# Minibinder design review: a Flammeovirga redoxin domain-containing protein

The target is a redoxin domain-containing protein from Flammeovirga.

Target sequence: MRMHFRIFIIMLLLSSCQQNESDFLKNINSLSLIQVSKSNDFNSDKTIYTFFNTTCHYCQIEIKEIKDNSELEFRDISFILISDENIEVLKEFIKTENLVKINNIKIYKCDELEFFQTFPASKTPTSWVIENNKCIYRELGWTPMKKLLSKFKE

Starting binder sequence: SKVIIVIIEIIEAALYYLQLLIADQQAFNEYQRRQYSDDGDYSDDGDYEEHRRRQAREYRQQRRGRLRRLLQYFLDYVRELLQQLQ

Folding the sequences together gives this model.
């Protein structure tokens, strides 16, 4: 960790600035994400990003909701799951939960410190609803997937 | 001087760590504010309130773990800097 004196002064002045959801795509694209899931060609203008942990109870509930409906109500939605856990833990999770066969789920690893610097309010799960490359809603914590889906404008 | 440079780097690291703590506290305050603002004329739903309370407990546990790791990252970095004076 190294900072110049001028960078330090600027950061102090900006510490009272509030981040908003409109910067999500810029922020998420700034991260060094490693794809852990198999590559696939699924793309959608409706995307839900979720920061998760494999041992988090409500994350498990959310992932089960996605799995149970991935080829039904959720077939047109891209789910991008991001965790700061070890790659080997995430690979085992994908195998154990049988996620390889689900085409609309992608799983990425992030660095814990890098993610926290970028999204300090993030608990697991936290979800961002993206439509046409614009973040339109953020949910801190778990809510039934119906609520997240209701945010899409179509 | 090498000593002065290391001291400056330690001060910068400490201020960076302080910024992370401030961001965490602001995030926690915002989370709590959102919990109360959702309560207006909402119908009494026991399952919803129980999920909210359980998630709040989980958030506090996650937050304690993260703060402990942030402190450890900082202390490890300071130790590395001090070793440069050997």
């Amino acid at each position: 960790m190294r900072m110049h004196f001028r960078i330090f002064i600027i950061m102090l002045l900006l510490s009272s600035c509030q981040q908003n959801e409109s910067d999500f795509l810029k922020n998420i694209n700034s991260l060094s994400l490693i794809q852990v899931s198999k590559s696939n060609d699924f793309n959608s203008d409706k995307t839900i990003y979720t920061f998760f942990n494999t041992t988090c109870h409500y994350c498990q509930i959310e992932i089960k909701e996605i799995k149970d409906n991935s080829e039904l109500e959720f077939r047109d939605i891209s789910f991008i799951l991001i965790s700061d856990e070890n790659i080997e833990v995430l690979k085992e999770f994908i195998k154990t939960e049988n996620l390889v066969k689900i085409n609309n789920i992608k799983i990425y690893k992030c660095d814990e410190l890098e993610f926290f610097q970028t999204f300090p309010a993030s608990k697991t799960p936290t979800s961002w609803v993206i439509e046409n490359n614009k973040c339109i809603y953020r949910e801190l914590g778990w809510t039934p997937m119906k609520k997240l889906l209701s945010k899409f404008k179509e | 001087s090498k000593v002065i440079i290391v001291i400056i780097e330690i001060i910068e690291a400490a201020l960076y760590y302080l910024q992370l703590l401030i961001a965490d506290q602001q995030a926690f305050n915002e989370y709590q504010r959102r919990q109360y603002s959702d309560d207006g004329d909402y119908s009494d739903d026991g399952d919803y309130e129980e999920h909210r309370r359980r998630q709040a407990r989980e958030y506090r546990q996650q937050r304690r773990g993260r703060l402990r790791r942030l402190l450890q990252y900082f202390l490890d970095y300071v130790r590395e800097l001090l070793q440069q004076l050997q």

Every structure and effect described here comes from computational prediction, not from measurement.

## The target's F116 helix and W142 loop

As far as binding the target goes, swapping L20A and Q55H into the binder is predicted to be highly detrimental. In the starting design, which serves as the template, L20 on helix 1 rests against target F116. Q55 on helix 3 lies against target Y58, G141 and W142 and hydrogen-bonds to the W142 backbone. Alanine shortens a hydrophobic contact and histidine changes the hydrogen-bonding geometry, but this candidate has no reliable modelled pose, so neither explanation can be checked.

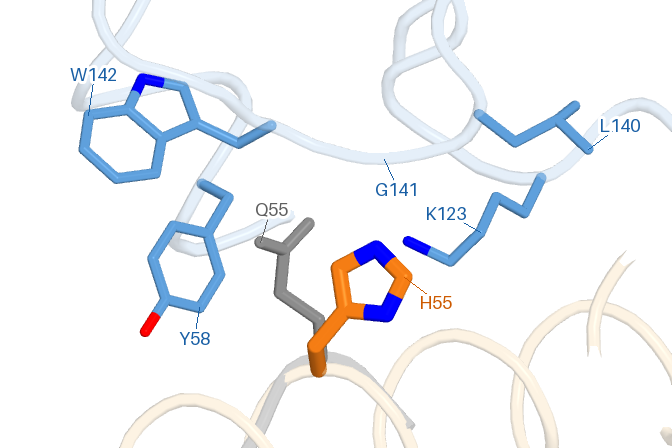
Q55H laid onto the template's pose near target Y58, G141 and W142, with the old side chain gray, the new one orange and target residues blue. In every panel, a dashed line is a polar contact in that particular model; the text goes by what most predictions agree on, which may be fewer bonds.

The H51D and Q62W candidate is predicted to bind the target worse. On helix 3, D51 keeps the histidine's hydrogen bond to target Y58 but no longer touches W142. Q62 hydrogen-bonds to target T124, including its backbone, whereas W62 lies against target F51, S122 and K123. The added bulk may be a poor trade for those bonds, though the two swaps cannot be separated.

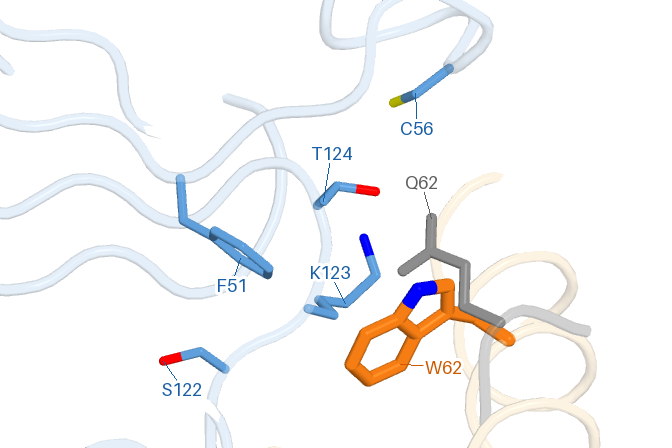
Q62W with target F51, S122, K123 and T124.

Predicted binding after L20M and R69D is reduced. M20 keeps the contact with target F116 and adds Q117. On helix 3, R69 forms a salt bridge with target E112, and aspartate replaces it with two negative charges close together. That repulsion is the likelier cause.

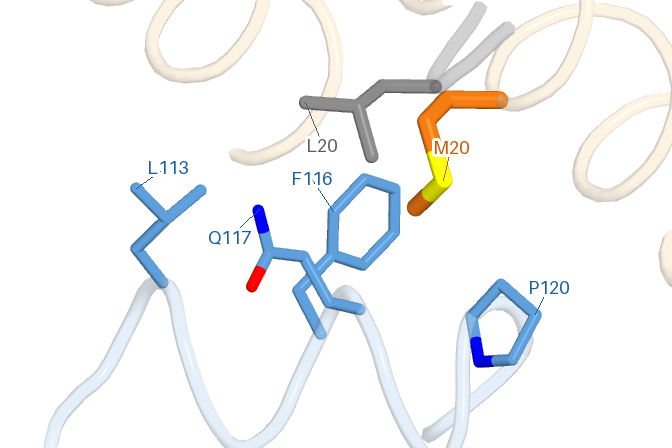
L20M with target L113, F116 and Q117.

## Helix 1 and the target's N-terminal segment

Against the template, E12L with A27I is predicted to leave binding about unchanged. Both swaps are on helix 1. E12 only grazes the target's N-terminus, while L12 meets target I9. I27 keeps the alanine's contact with target A121 and extends to L140. The pose shifts, and the extra hydrophobic contact brings no evident benefit, so the template stays.

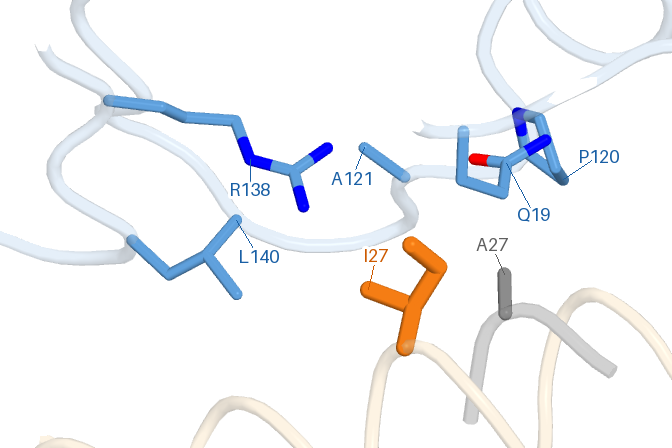
A27I with target P120, A121 and L140.

Consider E12R with Y73F. Relative to the template, the predicted affinity is lowered. R12 finds no lasting partner. On helix 3, removing the Y73 hydroxyl removes a hydrogen bond to target E112, and in a shifted pose F73 sits against target M1, F5 and L113. Since position 12 contributes little contact to begin with, the lost bond is a plausible cause.

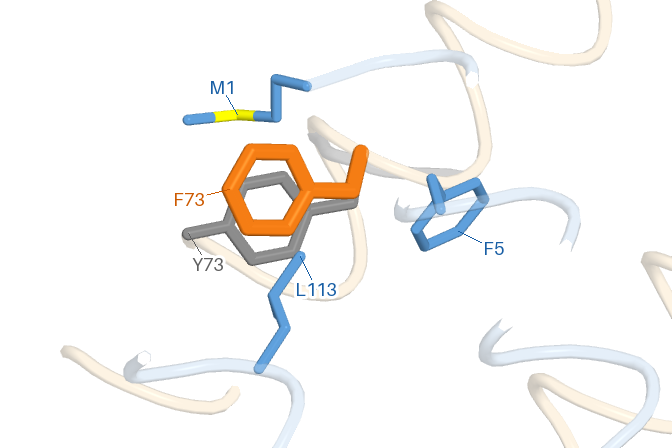
Y73F with target M1, F5 and L113, the old binder laid onto the new pose.

With L15W and A23Y, modelled recognition of the target is poorer. On helix 1, L15 just brushes target F8, and W15 makes no consistent contact. Y23 keeps the alanine's contact with target P120 and adds S16. The pose moves, perhaps to accommodate the larger rings, but the contacts do not identify the cause.

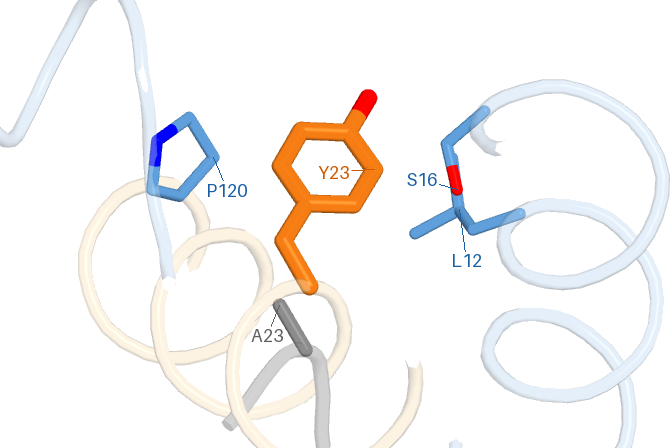
A23Y with target L12, S16 and P120.

## Helix 3 beside target H57 and Y58

For target binding, R54Q with Y59E is expected to be highly detrimental. R54 lies against target H57 and Y58, while Q54 gives up H57 and gains a hydrogen bond to Y58. E59 touches target K123 as the tyrosine does, but forms no salt bridge despite its charge. Losing the aromatic surface may matter, although these modest contact changes do not explain so large a drop.

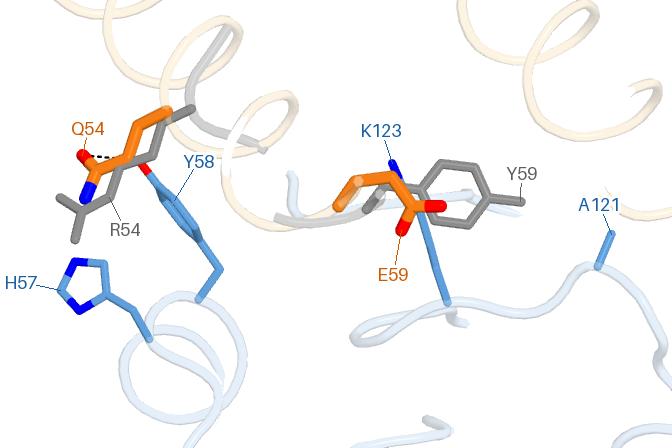
R54Q and Y59E with target H57, Y58 and K123.

The D24F and E58M candidate is predicted to bind worse. On helix 1, D24 hardly reaches target F116, whereas F24 covers both F116 and P120. Binder M58 touches target Y58, as the glutamate does. Meanwhile, binder L20 and L70 both lose F116, which suggests that the new ring displaces existing packing instead of adding to it.

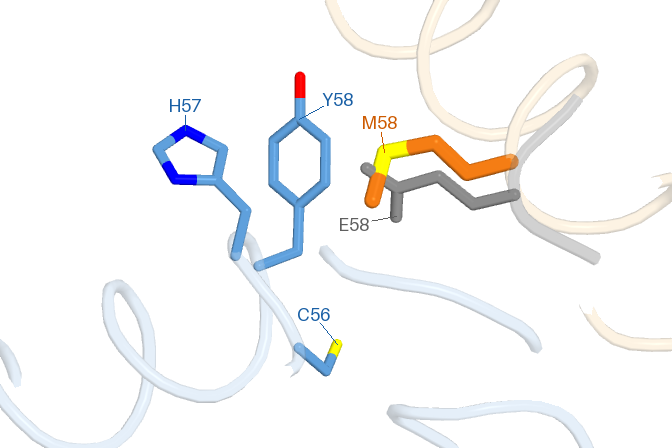
E58M with target C56, H57 and Y58.

Predicted binding after H51W and E58I is sharply reduced. Both original residues touch target Y58, and H51 also hydrogen-bonds to it and touches W142. A bulky indole and a branched hydrophobe may fit this partly polar site badly, but the prediction yields no dependable pose in which to examine them.

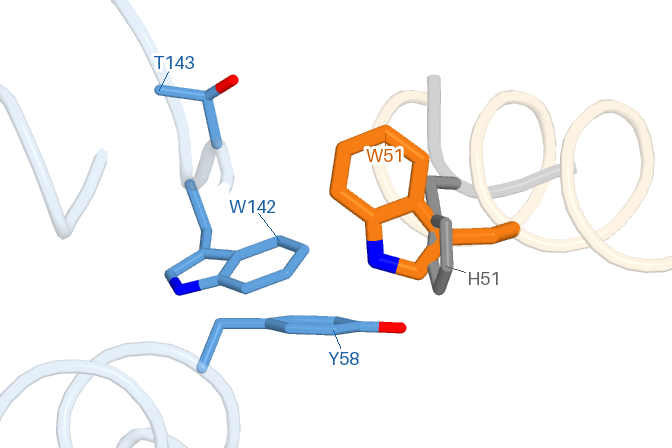
H51W with target Y58, W142 and T143.

## Around target L140 and F116

Against the template, Y31W with R66N is predicted to make a poorer binder. On helix 1, Y31 spans target K123 and L140, while W31 leaves K123 and hydrogen-bonds to the L140 backbone. On helix 3, N66 keeps the arginine's contact with target F116 and bonds to the S122 backbone. The pose shifts, and the new hydrogen bonds apparently do not compensate for what is disturbed.

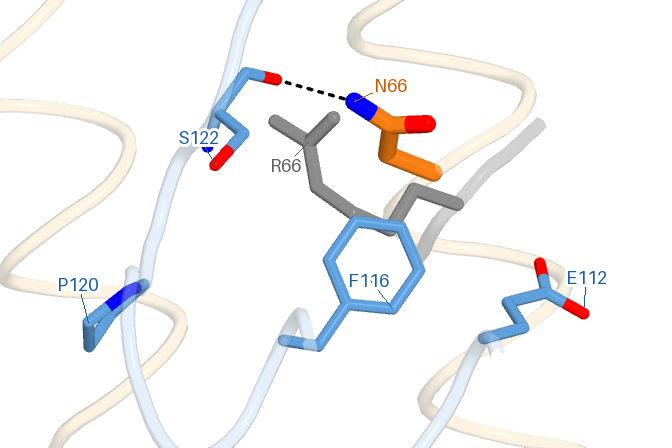
R66N with target E112, F116 and S122.

Consider A27T with Y77F. The computed affinity is neither raised nor lowered appreciably, and the template stays. T27 touches target A121 and L140, as isoleucine did. On helix 3, Y77 touches target M1 and hydrogen-bonds to its backbone, while F77 holds no stable contact. That terminal interaction seems dispensable, unless the gain at position 27 offsets it.

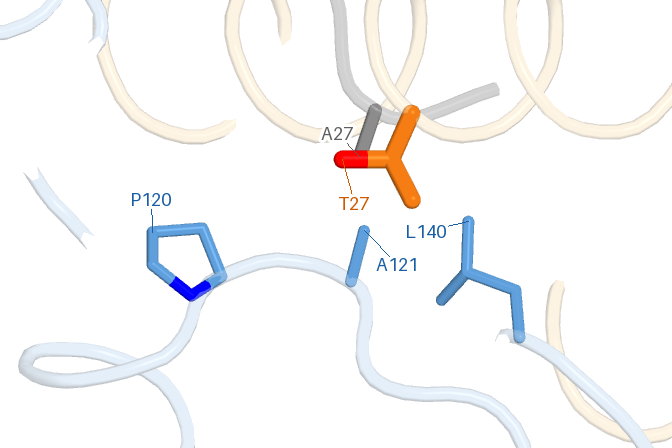
A27T with target P120, A121 and L140.

With E12Q and L20M, modelled recognition of the target is intact but no better, so neither swap is kept. Q12 has no persistent contact, and M20 again touches target F116 and Q117. Methionine's apparent tolerance here points more firmly to R69D as the cause of the earlier loss with L20M.

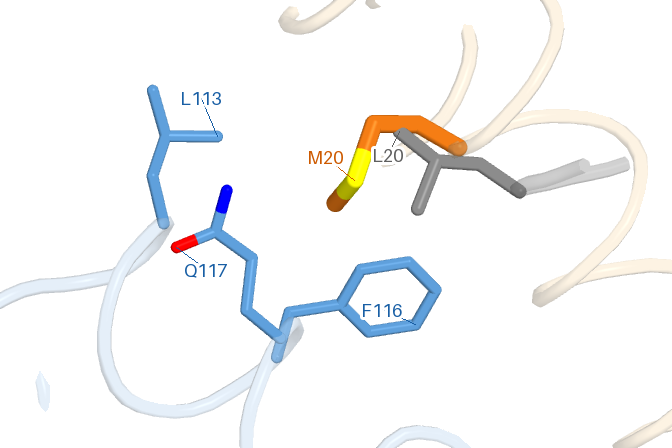
L20M with target L113, F116 and Q117.

## Target K123 and its neighbours

As far as binding goes, Y16E with Q55D is predicted to be beneficial. On helix 1, Y16 touches target M11 and Q117. E16 retains its hydrogen bond to Q117 but packs against target F5 instead. D55 preserves the glutamine's contacts, including the bond to the target W142 backbone, and adds a salt bridge with K123.

The pose shifts, bringing binder A13 onto target F5, Y48 onto W142, and R34 into a salt bridge with E139. Pairing the lysine with an acid is an attractive explanation, but either swap could be responsible. Both enter the template.

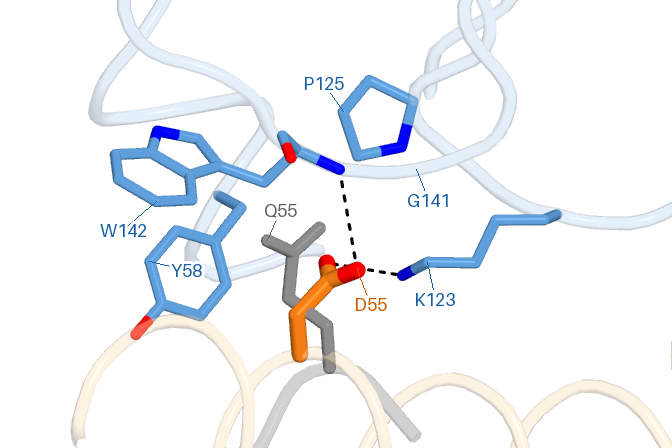
Q55D with target Y58, K123, G141 and W142.

The R57A and R66F candidate is predicted to bind better than this new template. Both swaps are on helix 3, where position 57 makes no sustained contact as either residue. In the template, R66 touches target F116 and hydrogen-bonds to S122. F66 gives up the hydrogen bonding and packs against target E112, F116 and S122, and binder A23 also reaches F116.

An aromatic ring beside the target's phenylalanine plausibly explains the gain, although an indirect effect of R57A is not excluded. Both swaps are carried forward.

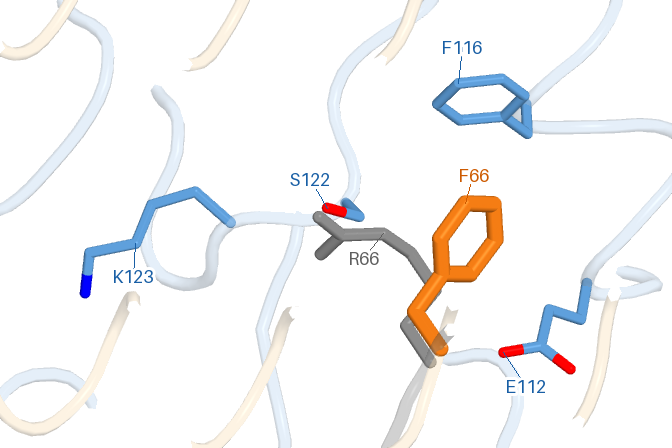
R66F with target E112, F116 and S122.

## Binder positions facing target Y58 and W142

Predicted binding after L20I and H51D is reduced. Isoleucine, which branches closer to the backbone than leucine, only skims target F116. This time D51 keeps all the histidine's contacts with target Y58 and W142. Looser packing at position 20 is the visible change, but both candidates carrying H51D fare worse, so it remains suspect too.

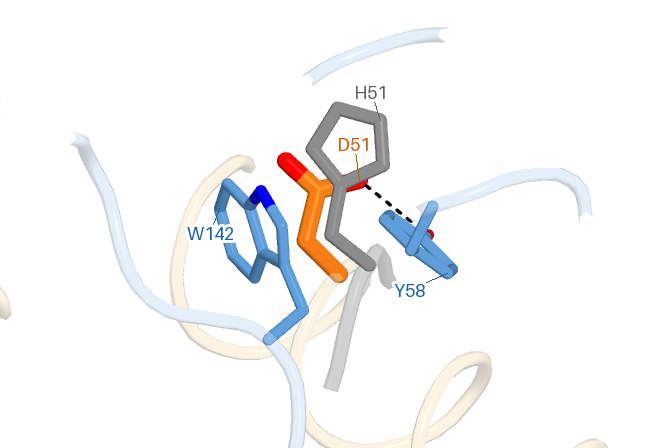
H51D with target Y58 and W142.

Against the template, E16L with D55Q is predicted to give a poorer binder. Here E16 touches target F5 and I9 and hydrogen-bonds to the R6 backbone, and L16 keeps none of this. Q55 still bonds to the target W142 backbone but loses the K123 salt bridge, while binder Y48 leaves W142 and P144. This supports keeping the two acids, without showing which matters more.

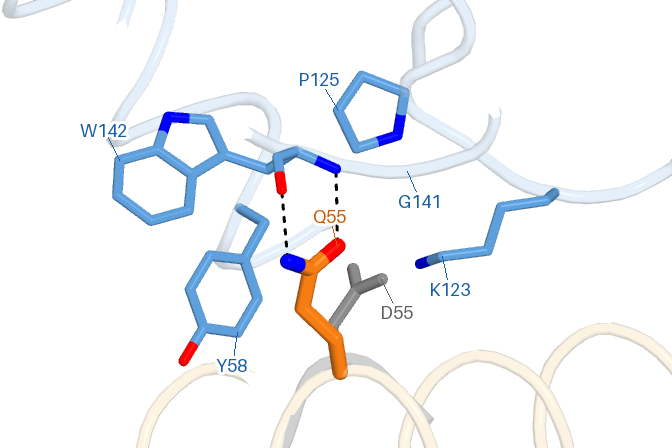
D55Q with target Y58, K123, G141 and W142.

## What the predictions favor

The best design carries Y16E, Q55D, R57A and R66F. It is predicted to bind far better than the starting design, with a confidently modelled interface.

Final binder sequence: SKVIIVIIEIIEAALEYLQLLIADQQAFNEYQRRQYSDDGDYSDDGDYEEHRRRDAAEYRQQRRGFLRRLLQYFLDYVRELLQQLQ

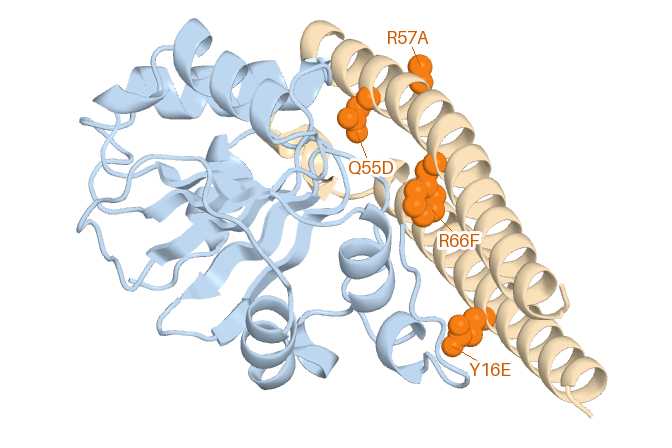
The final complex, with the target pale blue, the binder pale orange and the side chains that differ from the start as orange spheres.

Because every candidate changes two residues, the preferences at single positions are inferences. Around target Y58, K123 and W142, the predictions favor histidine at binder position 51 and a short acid at 55 that can reach both the lysine and the W142 backbone. They also favor retaining R54, E58 and Y59 nearby, and Q62 for its hydrogen bonds to target T124.

Target F116 appears to want hydrophobic partners: phenylalanine at binder position 66, leucine or methionine at 20, and a small alanine at 23. Target E112 is served by the positive charge of binder R69 and the hydroxyl of Y73. At the target's N-terminal segment, glutamate at binder position 16 supplies both packing and a backbone hydrogen bond. Binder positions 12, 27 and 77 look more permissive.

The predictions argue against an acid at binder position 69 and against shortening or β-branching the side chain at 20. They also disfavor the large rings tried at 15, 23, 24, 31, 51 and 62, each of which appears only in a candidate predicted to bind worse.